Improving a minibinder against cysteine synthase

The target, cysteine synthase: MIYNGILELIGKTPILKLNNLVSDDNMAAVYVKLEKFNPGGSVKDRAALGMIEKAEKEGLLKKGSIIVEPTSGNTGIGLALIGKLKGYKVIIVMPETMSKERRDLIKAYGAELVLTDGSKGMKGAIEKAVEIAIGDEYFIPQQFENYANPEKHYETTAEEIYKDIPDLDAIVAGVGTGGTLVGISKNLKNKNVQIKTVAVEPFSSPILSGGKPGAHKIQGIGAGFIPGIYDEKYIDEVLKVKDEDALKITKDVAQIEGVLVGISSGAAIYGAIEIAKKLGKGKKVLAIAPDGGEKYISMGIYD

The starting minibinder: MDEEKLELLKILAKMNEEEANEFFRKLIKENPGSLAEIFDIMREFVKKGEVDFDDFSDDWWKAFIFHSGYLFE

The two are predicted to dock like this:
Amino acid sequence: MIYNGILELIGKTPILKLNNLVSDDNMAAVYVKLEKFNPGGSVKDRAALGMIEKAEKEGLLKKGSIIVEPTSGNTGIGLALIGKLKGYKVIIVMPETMSKERRDLIKAYGAELVLTDGSKGMKGAIEKAVEIAIGDEYFIPQQFENYANPEKHYETTAEEIYKDIPDLDAIVAGVGTGGTLVGISKNLKNKNVQIKTVAVEPFSSPILSGGKPGAHKIQGIGAGFIPGIYDEKYIDEVLKVKDEDALKITKDVAQIEGVLVGISSGAAIYGAIEIAKKLGKGKKVLAIAPDGGEKYISMGIYD
Amino acid sequence: MDEEKLELLKILAKMNEEEANEFFRKLIKENPGSLAEIFDIMREFVKKGEVDFDDFSDDWWKAFIFHSGYLFE
Repeated sequence: MIYNGILELIGKTPILKLNNLVSDDNMAAVYVKLEKFNPGGSVKDRAALGMIEKAEKEGLLKKGSIIVEPTSGNTGIGLALIGKLKGYKVIIVMPETMSKERRDLIKAYGAELVLTDGSKGMKGAIEKAVEIAIGDEYFIPQQFENYANPEKHYETTAEEIYKDIPDLDAIVAGVGTGGTLVGISKNLKNKNVQIKTVAVEPFSSPILSGGKPGAHKIQGIGAGFIPGIYDEKYIDEVLKVKDEDALKITKDVAQIEGVLVGISSGAAIYGAIEIAKKLGKGKKVLAIAPDGGEKYISMGIYD
Repeated sequence: MDEEKLELLKILAKMNEEEANEFFRKLIKENPGSLAEIFDIMREFVKKGEVDFDDFSDDWWKAFIFHSGYLFE
């Protein structure tokens, strides 16, 4: 297969069947959609593309425009990659306390990096981004995330799932903003596909289940509030996943299935295994794995 | 117009965590683009020197950063 440039590789991510970790004949089959295979290394390449495309369609981005993004995560990597490739100048603003690996990756894609006082956190990064973004040539994509994220999953991720596994019985995803699961669920419900949609949240911060926020180790999920994108109409069940269970599955998937995924992926896979036990033989369950495990190696969770 | 926008910002700036969270959640559910409009209004008045980012409480910032998605990537 030959692709016409790297932007065509955003999405179209593989689905892996877990044959070794899940071998009980009384369980449903478990599959994992591997978003680490996006060019920027995470599911956030889709949202970044969606934000840029929407801004282009609305005339907010044009020749000579400059993207300014206050971020410390995967969205910034996606914007650096996509924005530079589309010919925009990209300025990523982040607290100085962020890892050297993230800083190096942003620069490697050719984006300009602006560091802010670490004690001010993301507020300080946002303040600096606003200070830089004076004039009509500047655009801050994050203002479109709540719109573009679920829409891009509706348009791309859901269609890929429907094409690759049309008889899917359940989908399981961790909830940060909720855009992935809500976008997919909305698409499939509009097609009248009967699918069980399952949200995963940290056991110690079970906000979606009606509990109180708390500390946890599952980066990328576990809201302190219910996210605005999250819509209970599109979610059939909420599972609480303990830190130790997510960490154990993350390690097991690497060692037993040969795929290195991040901790939030481990939480989703754990939830998918629990759903597979409930649904039983002959059913199919899909977990969404948002990113790879490479950035977590220094934490020792794969030892 | 500008007076109404400034009054809105003053009301928002005084919100506690629960009030801000519910406001942003409802706003995004009704129209995902409305958070961007609030952000643009805030930027305009900060650049004019009529509002300062520090006029907004720590609770408001916690809710805003969360609902803007800055923490989940």

All structures and effects on binding described here were computed by prediction, and none was measured.

Trial 1. The starting design, the first template, received N21W, R43I, D54Y and I65M, which were predicted to diminish binding greatly. The binder's Asn21 had rested on target Phe225, Arg43 on Val130, and Ile65 on Met122 and Lys123. Tyrosine could not replace the salt bridge from Asp54 to target Lys123, but the variant had no reliable pose, so the cause stayed uncertain.

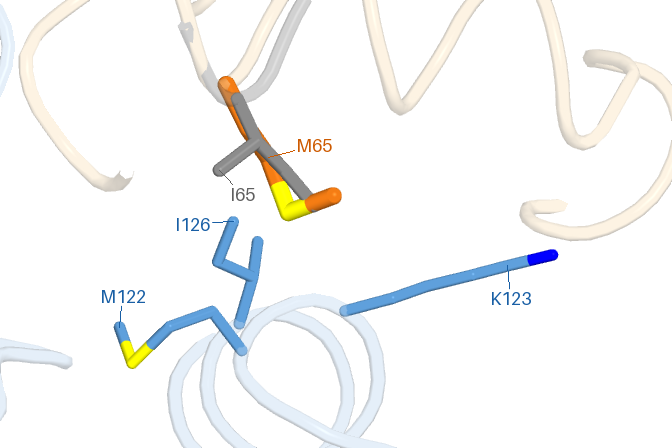
I65M, with the old side chain in gray, the new one in orange, and target Met122, Lys123 and Ile126 in blue. In every panel, a dashed line is a polar contact in that particular model; some don't hold up in repeat predictions, and the text doesn't count them.

Trial 2. R25W, K29R, A36G and F53Y sharply diminished predicted binding. In the template, Arg25 and Lys29 paired with target Glu232, Ala36 touched Gln143, and Phe53 lay against Glu127 and Val130. Flexible glycine may have loosened the binder's third helix, though the new complex was too uncertain to interpret.

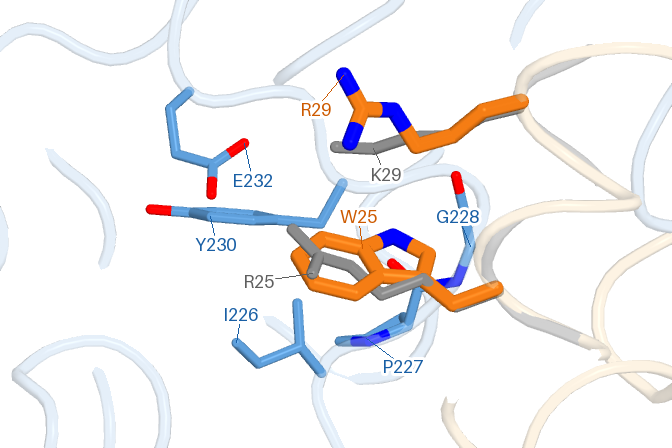
R25W and K29R, overlaid on the template's pose, near target Ile226, Gly228 and Glu232.

Trial 3. With L35R, R43I, K47F and F72T, binding was predicted to diminish steeply. The binder's Phe72 had nestled among target Gly176, Thr177, Gly220, Ile221 and Ala223, a surface that the smaller threonine would probably cover poorly. The variant could not be placed confidently, leaving each change's share unknown.

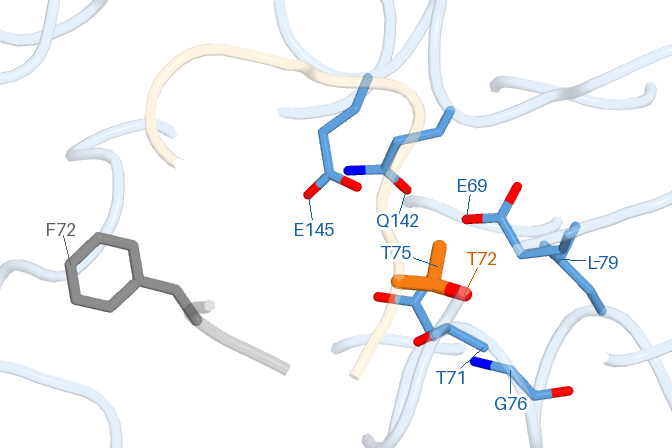
F72T, overlaid on the template's pose, with target Thr71, Thr75 and Gln142.

Trial 4. Combining I28Y, K47I, H67S and G69T greatly diminished modelled binding. The template's Ile28 fitted against target Asn146, Gly228 and Ile229, while His67 leaned on Pro227. Tyrosine might have crowded the first site and serine underfilled the second, but no dependable pose emerged to confirm this.

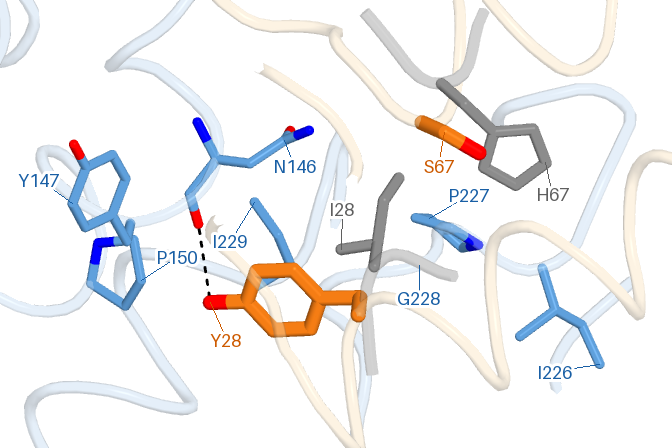
I28Y and H67S beside target Asn146, Pro227, Gly228 and Ile229.

Trial 5. E17V, R43Y, F53Y and I65K were predicted to diminish binding by a wide margin. Binder Ile65 had offered a nonpolar surface to target Met122 and Lys123, so lysine there may have brought like charges together. This remained an inference, as the variant's placement was unresolved.

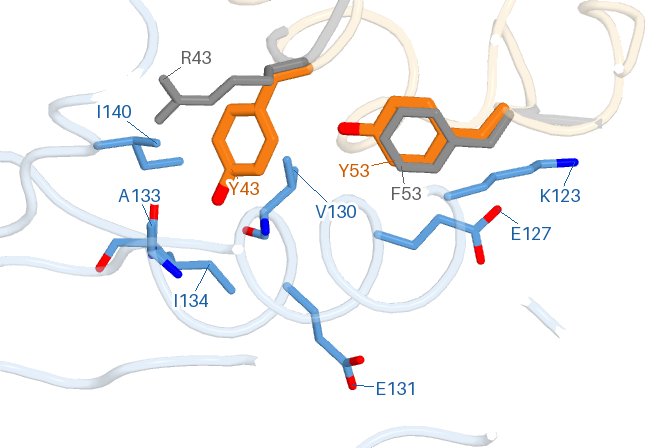
R43Y and F53Y, overlaid on the template's pose, near target Glu127, Val130 and Ala133.

Trial 6. Next came N21V, R25H, H67E and S68T, and computed binding diminished severely. Binder His67 and Ser68 had made backbone hydrogen bonds to target Asn146 and Gln142. Such bonds need no particular side chain but depend on local shape, which the changes may have disturbed. The new contacts could not be established.

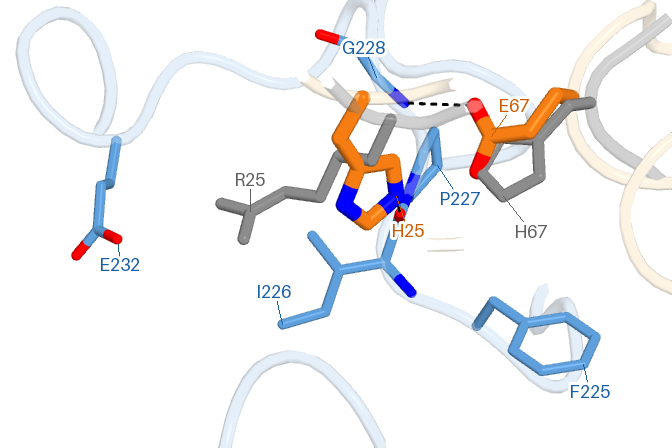
H67E and R25H with target Phe225, Ile226, Pro227 and Glu232.

Trial 7. N21L, R25D, F66N and E73F also greatly diminished predicted binding. The binder's Phe66 had covered target Ala223, Phe225, Ile226 and Pro227, a hydrophobic patch ill suited to asparagine. Aspartate at position 25 also reversed the charge that had paired with target Glu232. Either could have mattered, but there was no trustworthy pose to inspect.

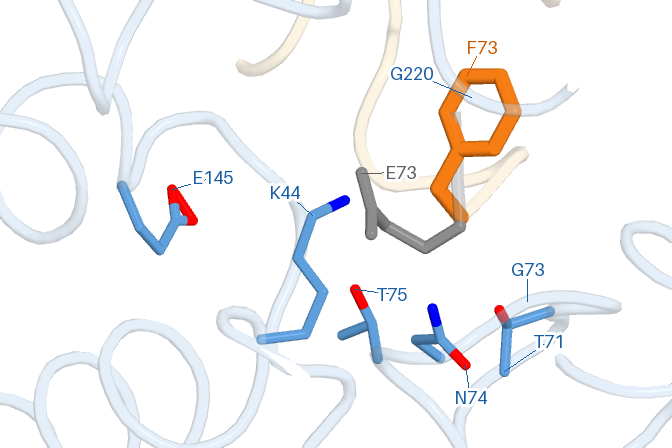
E73F near target Lys44, Gly73, Asn74 and Thr75.

Trial 8. R25Q, S34G, A36P and K47Q were predicted to boost binding. The binder's Gln25 gave up the salt bridge to target Glu232 and hydrogen-bonded to the Ile226 backbone. Pro36 kept alanine's contact with target Gln143 and added Phe144. Gln47 retained lysine's bond to the target's Ala133 backbone, added one to Val130, and lay against Val130 and Ile134. Position 34 made no lasting contact before or after. Amides suit exposed backbone and proline suits aromatic rings, which may explain the gain, although no change was tested alone. This variant became the template.

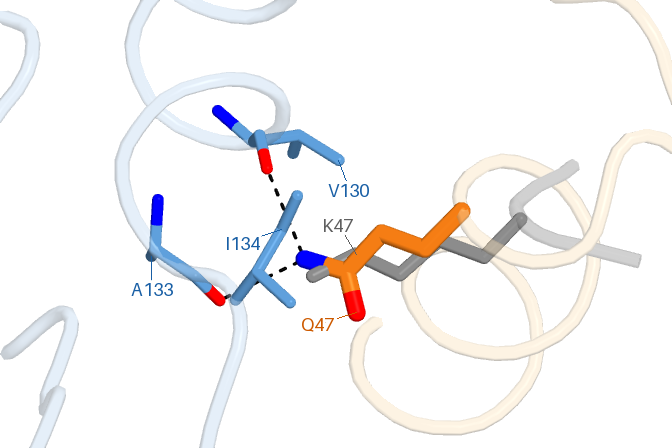
K47Q beside target Val130, Ala133 and Ile134.

Trial 9. Adding D40N and R43K boosted predicted binding further. Binder Asp40 had only grazed target Gln143, whereas Asn40, whose amide can both donate and accept, hydrogen-bonded to it. Lys43 preserved arginine's contacts with target Val130 and Ala133 but lost a bond to the Gly135 backbone, and Pro36 now reached target Tyr147. The new contacts plausibly outweighed that loss. Both changes were carried into the template.

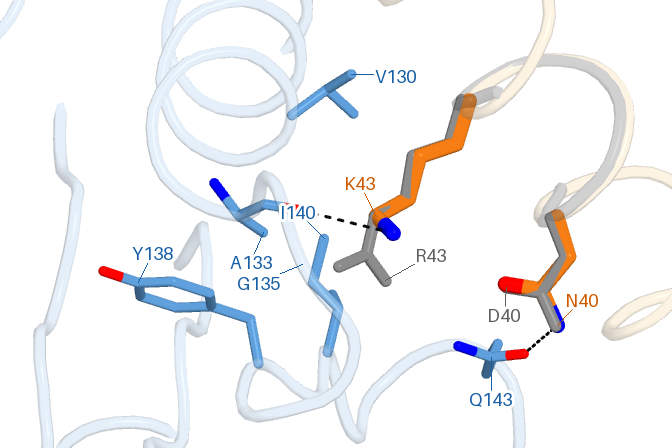
R43K and D40N with target Val130, Ala133, Gly135 and Gln143.

Trial 10. G33Y and G69S were predicted to diminish binding heavily. Binder Tyr33 pressed against target Asn146 and Tyr147, where glycine had made little contact, while Ser69 lost glycine's backbone bond to Gln142. The binder shifted, separating Glu17 and Asn21 from target Phe225 and breaking the bond from Gln25 to Ile226. One or both glycine sites apparently had little room for a side chain.

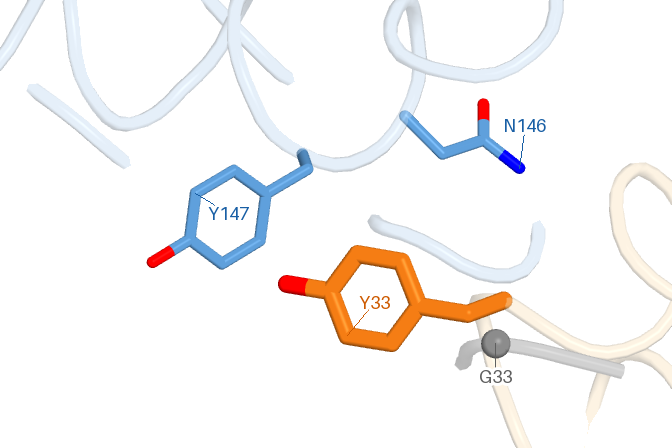
G33Y beside target Asn146 and Tyr147, with the old binder overlaid on the new pose.

Trial 11. After K43Q, F64D, Y70L and E73F, expected binding diminished drastically. The template's Tyr70 had sat among target Pro70, Met122, Ile126 and Gln142. Its Phe64 had only brushed target Ile126 and may instead have supported the binder's fold, a role aspartate would fill poorly. No credible pose was available to settle this.

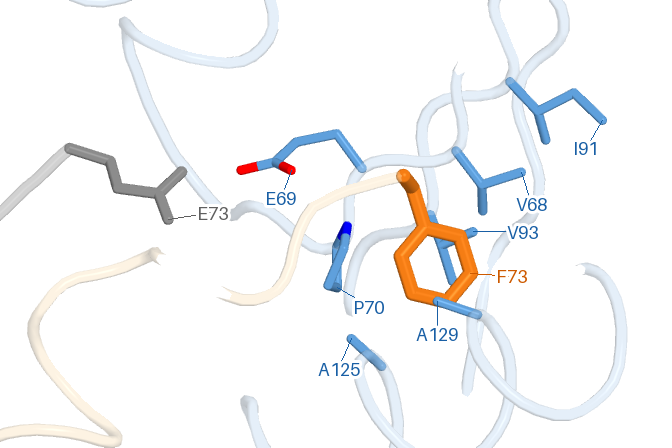
E73F, overlaid on the template's pose, with target Val68, Glu69 and Pro70.

Trial 12. N21W, I28N, P32V and F72N diminished predicted binding. Binder position 21 traded target Phe225 for Pro213, Asn28 lost isoleucine's contacts with Asn146 and Ile229, and Val32 lacked proline's backbone bond to Tyr147. Asn72 hydrogen-bonded to the target backbone at Ala223 and Gly224 but left Thr177, Gly220 and Ile221. The added polar contacts seemingly did not repay the lost packing.

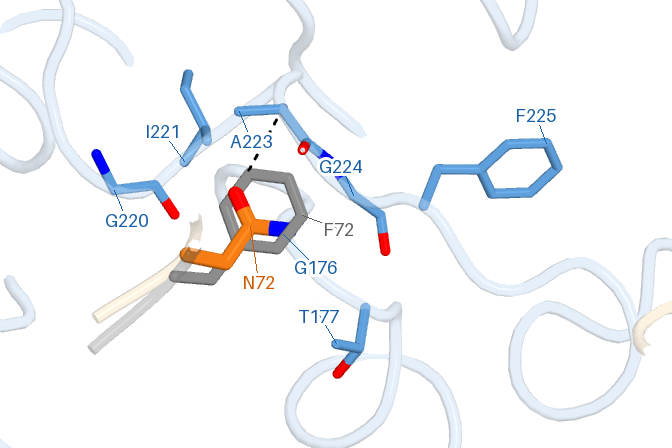
F72N among target Gly176, Thr177, Ala223 and Gly224.

Trial 13. The pair Y70L and F72H was predicted to diminish binding. Binder Leu70 touched the same target residues as tyrosine, but His72 kept only a glancing contact with Gly220 from the pocket that phenylalanine had filled. That pointed to position 72, although a cost from the smaller leucine could not be excluded.

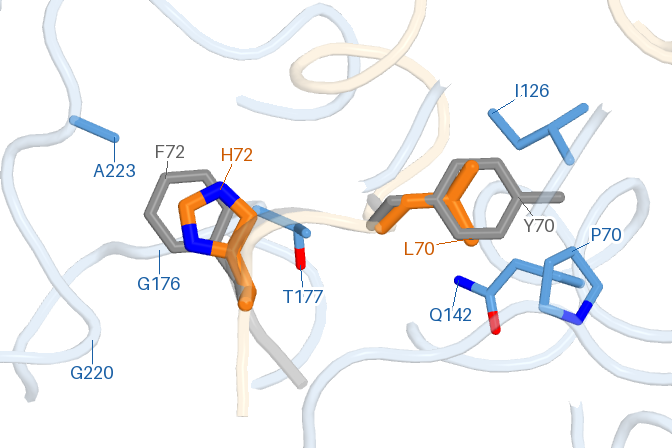
Y70L and F72H with target Pro70, Ile126, Gln142 and Gly220.

Trial 14. E17R, N21D, K29M and L35F strongly diminished modelled binding. Binder Arg17 stayed on target Phe225 while Asp21 nearly left it, Met29 met Asp231 instead of Gly228, and Phe35 gained Gln143. Elsewhere, hydrogen bonds from binder Lys43 and Gly69 to target Ala133 and Gln142 disappeared, but Glu73 formed new ones. These mixed shifts did not clearly explain so large a drop.

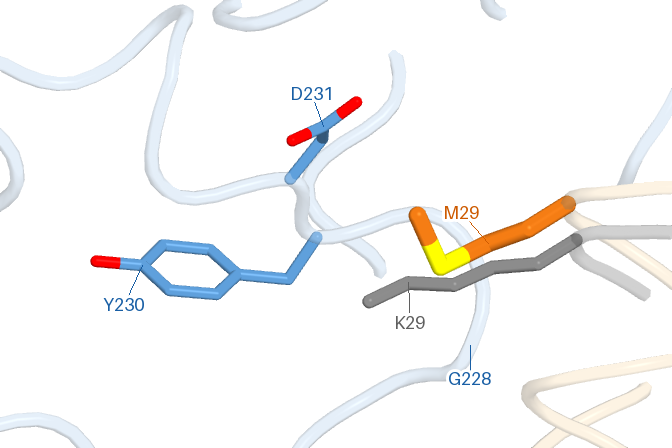
K29M near target Gly228, Tyr230 and Asp231.

The best design came from trial 9. It carried R25Q, S34G, A36P, D40N, R43K and K47Q, which together were predicted to boost binding greatly over the start.

Its sequence: MDEEKLELLKILAKMNEEEANEFFQKLIKENPGGLPEIFNIMKEFVQKGEVDFDDFSDDWWKAFIFHSGYLFE

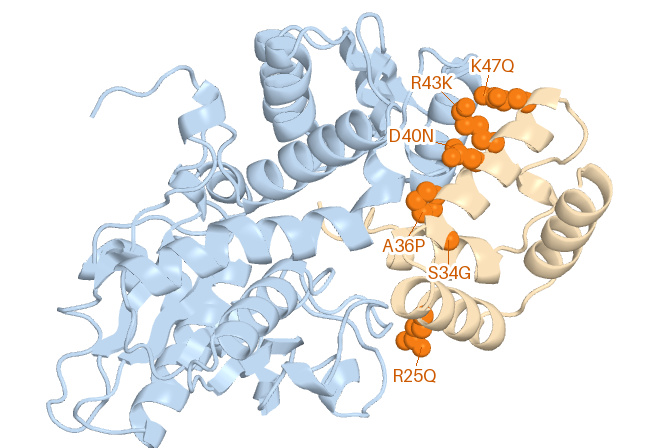
The final complex, with the target in pale blue, the binder in pale orange, and side chains that differ from the start as orange spheres.

The predictions favored keeping the binder's large nonpolar and aromatic side chains. Phe39 and Phe53 met target Val130, while Trp61, Ile65 and Tyr70 covered the patch around target Met122, Lys123 and Ile126. Ile28 and Phe66 held the target loop from Ala223 to Ile229, and Phe72 filled the pocket by target Gly176 and Gly220. Around these, the favored binder had neutral amides at 25, 40 and 47 to bond with target backbone or Gln143, lysine at 43 beside target Ala133, and proline at 36 against target Phe144 and Tyr147.

The predictions disfavored designs with smaller polar residues at binder positions 66 or 72, replacements for Ile28, or side chains added at both Gly33 and Gly69. Because changes always came in groups, these preferences for single positions remained inferences. Overall, the favored designs added hydrogen bonds while leaving the hydrophobic contacts largely intact.